Client: One phenylalanine stands out at this site, the only aromatic residue on a largely helical, highly charged surface. The target is an HPt domain-containing protein from Jannaschia aquimarina, and the binder is an antibody Fv.

Target sequence: MLDIERLSELAGEVGEEDLDMVLNLFLDEAEEVIERISKRMEDEDFAKATHFLRSGALNIGFSGLASAAGAADDLPPDRRGEAAASLTAVLLETRRVVGSTVGFAA

Starting binder: VH: QVQLQQSGGGSVKPGGSLKLSCSASGFNYPGLKLSWVRQTPEKRLEWVASMRFMDPLQYPDTVKGRFTISRDTVKNIVYLQMSSLRSEDTAMYYCVRSALDLRYWGQGTTVTVSS VL: DVLLTQTPLSLPVSLGEQASISCRSSQSLLGVDGNNYLEWYLQKPGQSPKLLIYKASNRASGVPDRFSGSGSGTDFTLKISRVEAEDLGIYYCFQDLEDHHTFGGGTKLEIK

Here is the predicted structure of the unmutated complex.
Amino acid sequence: MLDIERLSELAGEVGEEDLDMVLNLFLDEAEEVIERISKRMEDEDFAKATHFLRSGALNIGFSGLASAAGAADDLPPDRRGEAAASLTAVLLETRRVVGSTVGFAA
Amino acid sequence: QVQLQQSGGGSVKPGGSLKLSCSASGFNYPGLKLSWVRQTPEKRLEWVASMRFMDPLQYPDTVKGRFTISRDTVKNIVYLQMSSLRSEDTAMYYCVRSALDLRYWGQGTTVTVSS
Amino acid sequence: DVLLTQTPLSLPVSLGEQASISCRSSQSLLGVDGNNYLEWYLQKPGQSPKLLIYKASNRASGVPDRFSGSGSGTDFTLKISRVEAEDLGIYYCFQDLEDHHTFGGGTKLEIK
């Protein structure tokens, strides 16, 4: 779920006091994007959504979410609902792991 | 336990303004979707405002231009600024925080608009 | 906006009986992920609404298994298999598939 090496680099880049805020900011953005994919999304926006999720997740160190977004990017349109469900599940697990690791209250 | 504590209600004449507040405790998680829902004296529930972190603020036409949702992320407080109030805005106002399958509701704040 | 129509408006029951509440949507609530974005809430007297069912059929944490939700697309049902005194109040359906969220008009569950 997490790339600990990248998270350590990120903590150095933004400052340890700001790491929790940066992680939760991205998780909030990711949830919004995933909810739109899950409810309804025009075909033209799906590729933008999965690229945003993958690129952002790699940059943050959310390796599970990045892998799921990468897998979704290759799927044909009729399987995007499966991708949405997978992304939702990975987001939930990523939040749980972040909560136990970085000080999010569980 | 997560708790949402509301304040700022009261009585006001038509055309007046009020600002509602909703603070969260026991929960150090930035609200993903912040909403205000009102319940009329007839017990109808109506959504009146929502915001997400990156998206435009959303309002139904009945309050658009008169109500504004905002947040103080540091204090973990969400606000509803209400202007140009009308008698039909008389209701119990609830703040709601939503995250995936979680729903947290405040206790409600009464707003009465009458001459 | 999506119109949600609940029936009946009032549902008198005896304790221990089954109750059934209907919610009909003017538009499909089916998301691209195959889930129906329909929720059921119970508001007990003097309390805030509480989530019972999300995505049409999933019980929220702590909700007794005598509550069940069903339906798809535009037609949804909440069933209570054996009504208890703590189940009395007003039930609302709610949709958030569309950005403009809407509630049903409510169904009051009361003792016969």

Consultant: All structures and changes in binding here are computed, not measured. HC and LC denote the binder's heavy and light chains, each numbered sequentially rather than by an antibody scheme. Each trial is compared with the template, the best design so far.

Client: What does LC G31N do, in CDR-L1?

Consultant: The starting binder has no reliable placement on the target, so LC Gly31 has no known contacts. The edit ranks worse. Placement stays uncertain, leaving no contacts to explain why.

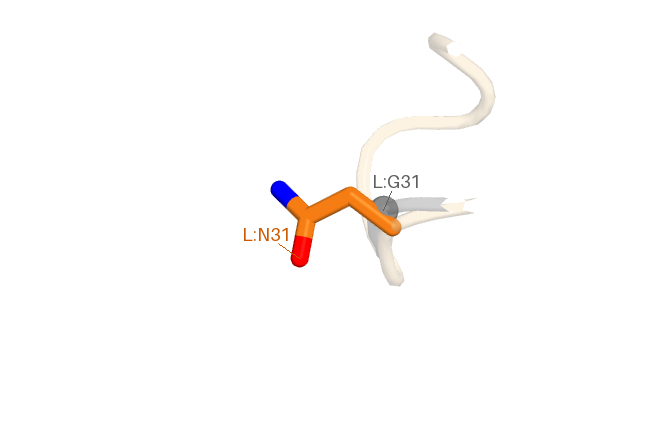
LC G31N has no target residue near enough to draw; close-ups show old side chains in gray, new ones in orange and target residues in blue. The close-ups each come from a single predicted structure, whose polar contacts are dashed; the discussion ignores those that don't recur across predictions.

Client: And LC Y37L, in the same loop?

Consultant: LC Tyr37 has no assignable partner either. With leucine, the modelled interaction gets weaker and the pose remains unsettled. Losing the ring or its hydroxyl might be the cost.

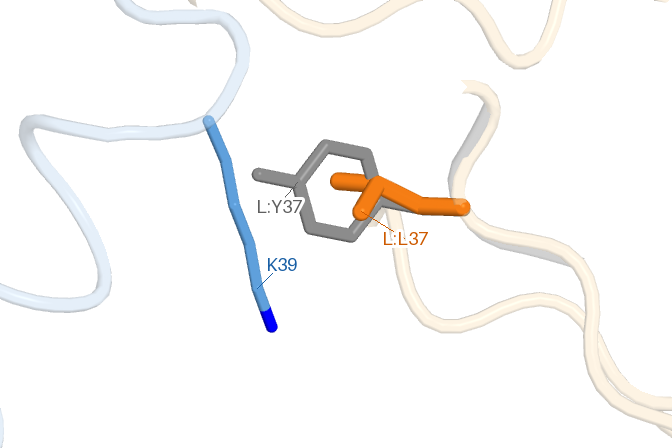
LC Y37L is shown with target Lys39.

Client: How about LC G31M?

Consultant: This replaces the same glycine, its contacts still unknown, and is disfavored by the calculation. No trustworthy pose emerges. Polar and hydrophobic replacements both lose, hinting that the loop needs glycine's small size or backbone freedom.

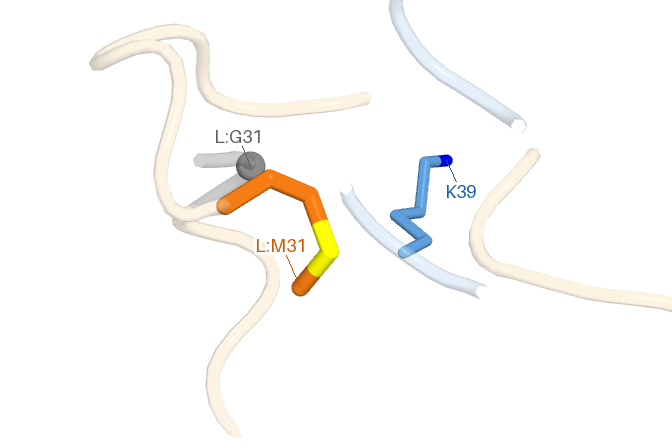
LC G31M appears beside target Lys39.

Client: What happens with LC L97P in CDR-L3?

Consultant: What LC Leu97 touches is undetermined. The edit is predicted to diminish binding, and the complex stays ill-defined. Proline restricts the backbone, which may not suit this loop.

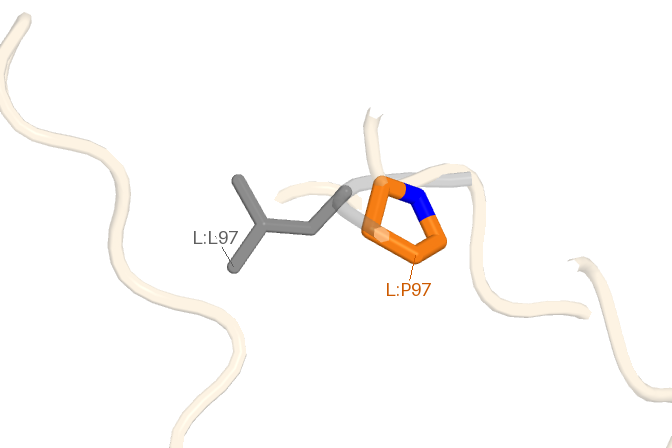
LC L97P is shown with no target residue in drawing range.

Client: And LC Y37M?

Consultant: Starting again from the tyrosine with no defined partner, methionine ranks worse. The pose is still unclear, but a flexible hydrophobic chain seems no better a substitute for the ring than leucine.

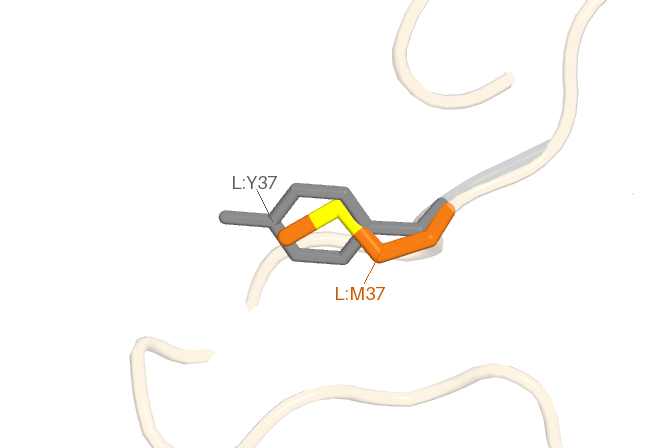
LC Y37M has no target residue close enough to show.

Client: What about HC L32F, in CDR-H1?

Consultant: HC Leu32 cannot yet be assigned contacts. The modelled interaction weakens with phenylalanine, and no dependable pose appears. A rigid ring may fit poorly here, though that is conjecture.

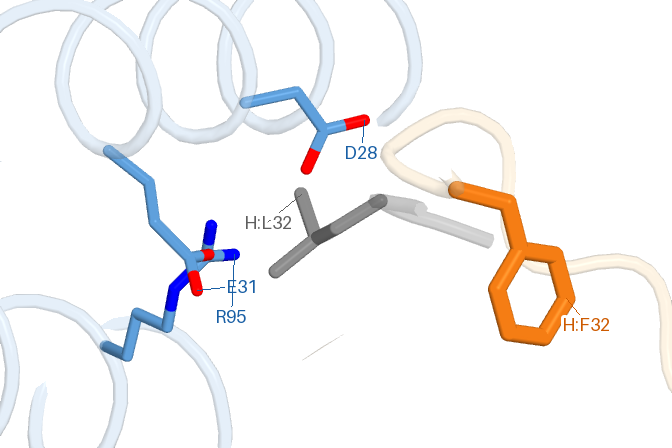
HC L32F is drawn with target Asp28, Glu31 and Arg95.

Client: How does LC D96N fare, in CDR-L3?

Consultant: LC Asp96 likewise has no established contacts. The edit ranks better and becomes the template. A credible pose now appears, with LC Asn96 making a backbone hydrogen bond to target Lys39. Asparagine keeps aspartate's shape without its charge, which may ease repulsion near target Glu35.

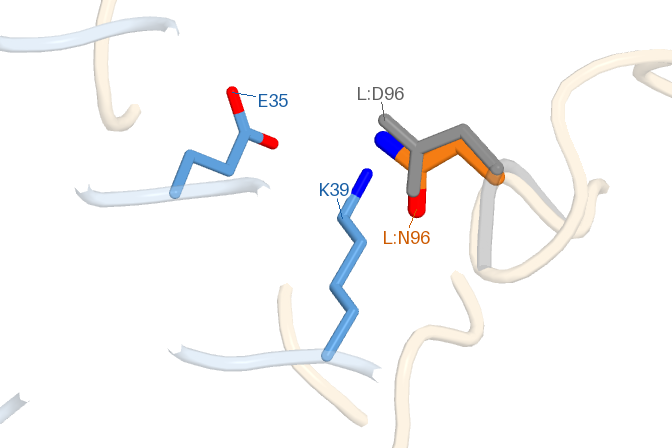
LC D96N is shown with target Glu35 and Lys39.

Client: On that template, what does HC L32M do?

Consultant: HC Leu32 only grazes target Asp28. The edit ranks about the same, so the template stays. Methionine has no persistent target contact, while HC Phe53 gains one with target Leu25. Perhaps this position tolerates a flexible chain more readily than a ring.

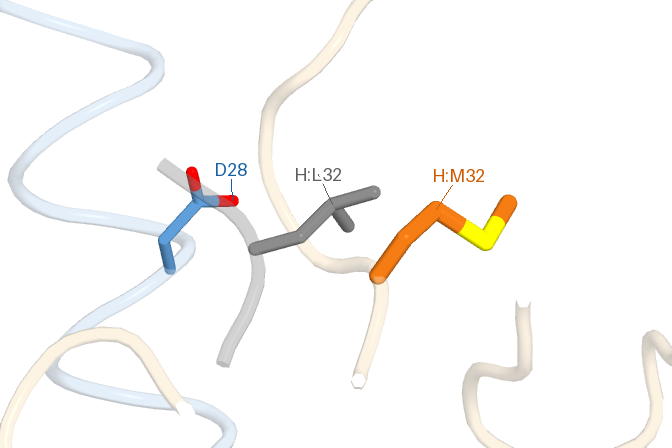
HC L32M appears with target Asp28.

Client: And LC V32W/D33H, both in CDR-L1?

Consultant: LC Val32 lies against target Ser38, Lys39 and Arg40, with backbone-to-backbone hydrogen bonds to the first two. LC Asp33 touches target Ser38 and bonds to it the same way. The modelled interaction becomes far weaker, and the pose is no longer reliable. Backbone pairing needs close approach, which bulky rings could obstruct, but neither edit can be blamed alone.

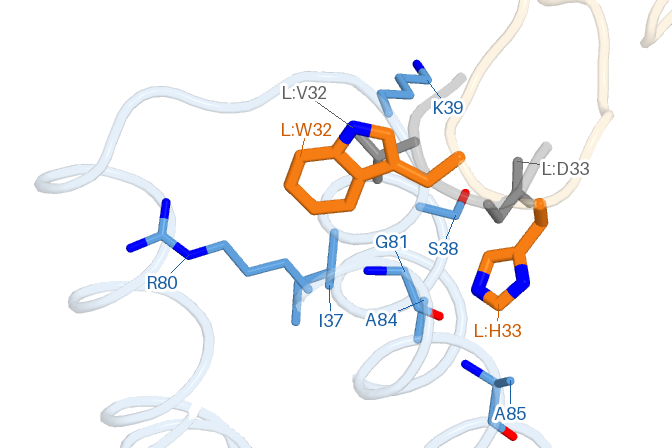
LC V32W/D33H is shown with target residues including Ser38, Lys39, Arg80 and Gly81.

Client: What about LC D33E by itself?

Consultant: It alters the aspartate paired with the backbone of target Ser38, and ranks far worse. The binder loses its defined placement. Since the charge is unchanged, the extra length probably disturbs either the loop's shape or its fit against the target.

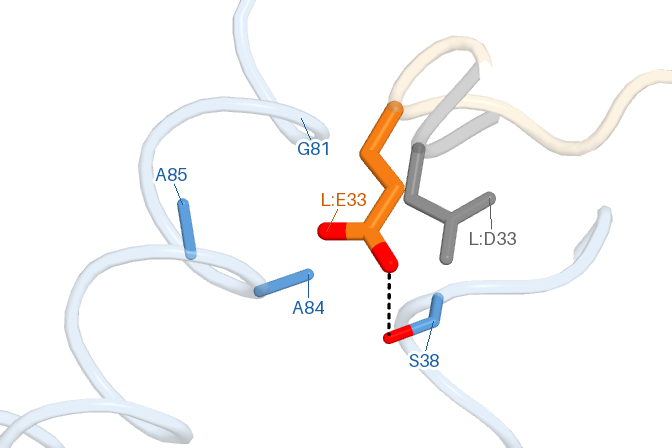
LC D33E is drawn with target Ser38, Gly81, Ala84 and Ala85.

Client: How does LC L30V/N96T do?

Consultant: LC Leu30, in CDR-L1, has no lasting target contact, while LC Asn96 has its backbone bond to target Lys39. The pair is disfavored by the calculation, and the pose turns uncertain. Both new residues branch close to the backbone and could reshape their loops, but their effects cannot be separated.

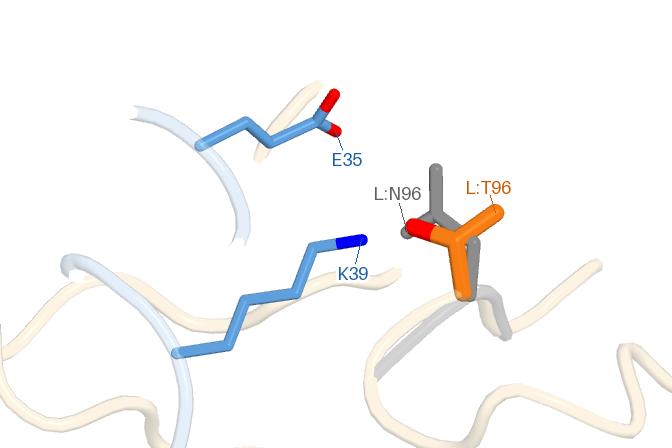
LC N96T is shown near target Glu35 and Lys39.

Client: And LC G31E/Y37K?

Consultant: LC Gly31 brushes target Ser38 and Lys39, and LC Tyr37 rests against that lysine. Together the edits are predicted to diminish binding, with no dependable pose. The new lysine might repel the target's, and glutamate might crowd the loop; either could be responsible.

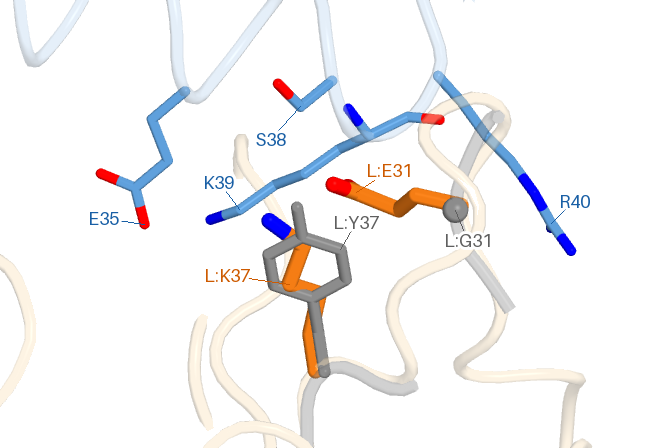
LC G31E/Y37K appears with target Glu35, Ser38, Lys39 and Arg40.

Client: What does LC G31D do alone?

Consultant: The glycine has just that light contact with target Ser38 and Lys39. Aspartate ranks worse and leaves the placement unresolved. An acid might seem suited to a neighboring lysine, but any attraction apparently fails to offset the loss of glycine.

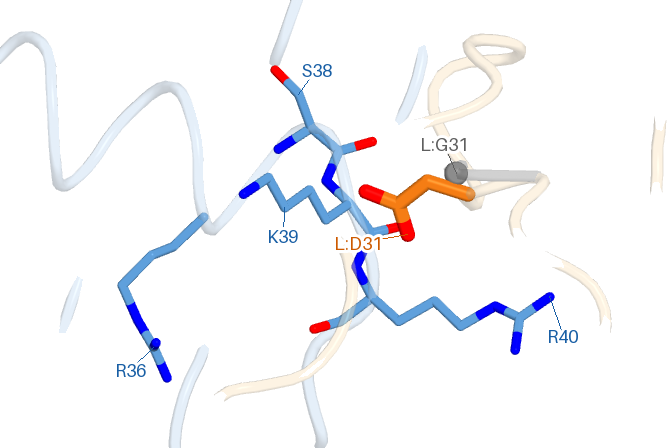
LC G31D is drawn with target Arg36, Ser38, Lys39 and Arg40.

Client: What about HC L100K/LC D33N?

Consultant: HC Leu100, in CDR-H3, leans on target Glu31 and makes a backbone hydrogen bond to it; LC Asp33 pairs with target Ser38. The calculation strongly disfavors this combination, and no clear pose survives. The known sensitivity of LC Asp33 makes that edit a suspect, but the lysine is not tested alone.

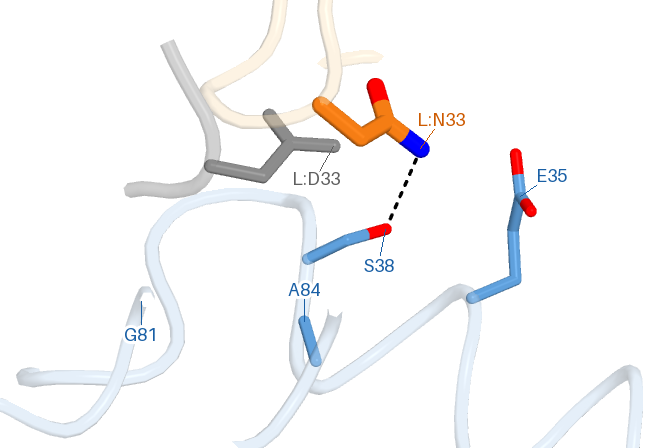
LC D33N is shown with target Glu35, Ser38, Gly81 and Ala84.

Client: How about HC G31K/LC S28Q?

Consultant: HC Gly31, in CDR-H1, makes a backbone hydrogen bond to target Asp28, while LC Ser28, in CDR-L1, has no regular partner. The modelled interaction gets stronger, and both edits enter the template. HC Lys31 holds no consistent contact, and LC Gln28 merely skims target Arg40. Elsewhere, HC Leu32 settles against target Asp28, HC Phe53 against target Val33, and LC Val32 against target Gly81. The benefit may therefore be an indirect shift in fit, attributable to neither edit individually.

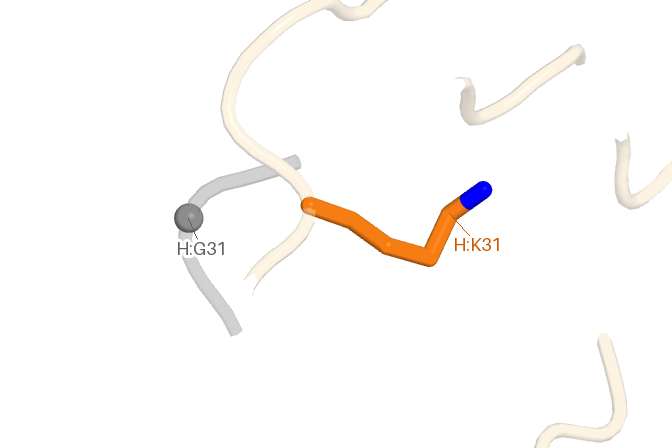
HC G31K is shown with no target residue near enough to include.

Client: And HC A99K, in CDR-H3?

Consultant: HC Ala99 makes no sustained contact with the target. The edit is predicted to boost binding greatly and joins the template. HC Lys99 lies along target Asp28 and forms salt bridges with it and target Glu31. Lysine's reach and positive charge suit this acidic patch, apparently outweighing the like charge of nearby target Arg95.

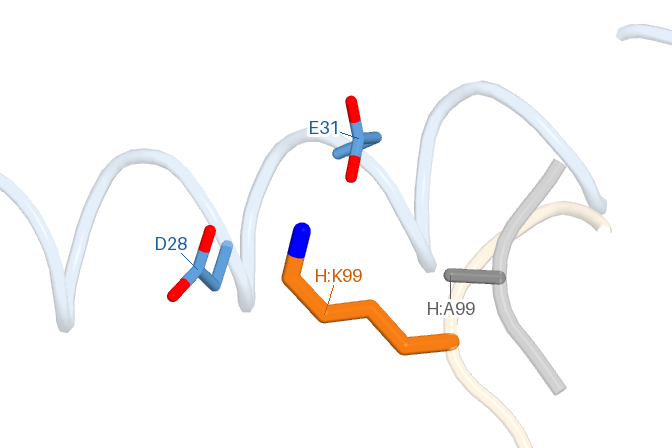
HC A99K appears with target Asp28 and Glu31.

Client: What does LC G31D do on this template?

Consultant: LC Gly31 still touches target Ser38 and Lys39 only lightly. This time the edit ranks far worse, and the pose again becomes unreliable. The heavy chain's new salt bridges evidently cannot compensate, which supports the idea that this loop depends on glycine.

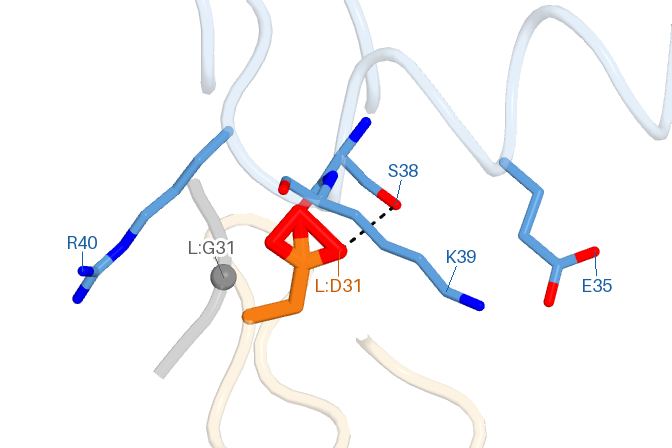
LC G31D is shown with target Glu35, Ser38, Lys39 and Arg40.

Client: And HC K99P/LC V32I?

Consultant: HC Lys99 bridges target Asp28 and Glu31. LC Val32 pairs with the backbone of target Ser38 and Lys39, and also contacts target Arg80 and Gly81. The modelled interaction gets much weaker. HC Pro99 just grazes target Glu31, whereas LC Ile32 keeps valine's contacts and adds target Ile37 and Arg40. The lost salt bridges are the likelier cause, though the edits are not separated.

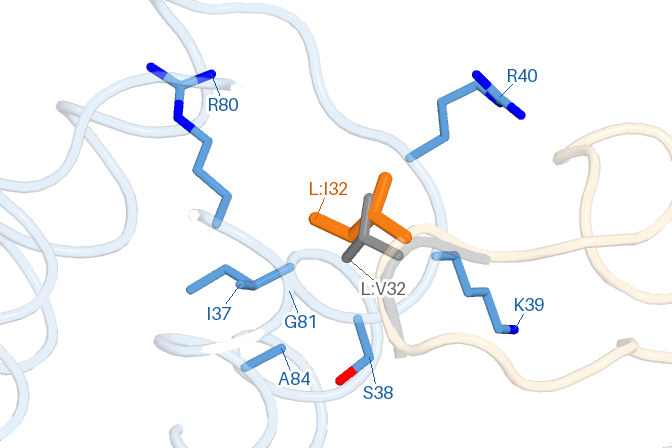
LC V32I is drawn with target residues including Ile37, Ser38, Lys39 and Arg40.

Client: Which design is best overall?

Consultant: The template carrying HC G31K/A99K and LC S28Q/D96N. It ranks far better than the start, with moderate confidence in its predicted interface.

Its sequence: VH: QVQLQQSGGGSVKPGGSLKLSCSASGFNYPKLKLSWVRQTPEKRLEWVASMRFMDPLQYPDTVKGRFTISRDTVKNIVYLQMSSLRSEDTAMYYCVRSKLDLRYWGQGTTVTVSS VL: DVLLTQTPLSLPVSLGEQASISCRSSQQLLGVDGNNYLEWYLQKPGQSPKLLIYKASNRASGVPDRFSGSGSGTDFTLKISRVEAEDLGIYYCFQNLEDHHTFGGGTKLEIK

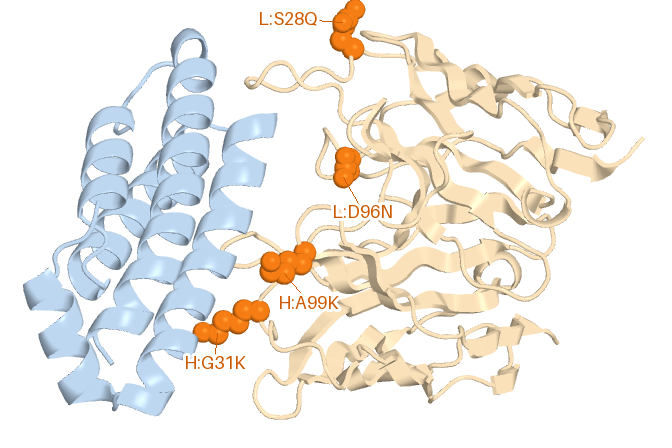
The whole final complex shows the target in pale blue, the binder in pale orange and side chains that differ from the start as orange spheres.

Client: So what does this target want from a binder?

Consultant: The predictions favor a long, positive side chain at HC 99, reaching target Asp28 and Glu31. Around it, HC Tyr29, Leu32 and Leu100 lie against the same acidic stretch. In CDR-H2, HC Phe53 and Met54 meet the target's aromatic Phe52, and HC Asp55 forms a salt bridge with target Arg36, although no trial tests those positions.

At target Ser38, Lys39 and Arg40, the predictions favor close backbone pairing through LC Val32 and Asp33, with glycine at LC 31. Target Lys39 is met by LC Tyr37, Leu97 and a neutral asparagine at LC 96, while the untested LC Glu98 forms a salt bridge with target Arg40.

The calculation argues against adding a side chain at LC 31, lengthening LC Asp33, trading the ring at LC 37 for an aliphatic chain, or placing proline at LC 97 or phenylalanine at HC 32. Bulky rings at LC 32 and 33 and proline at HC 99 also look unwise, though that evidence comes only from paired edits.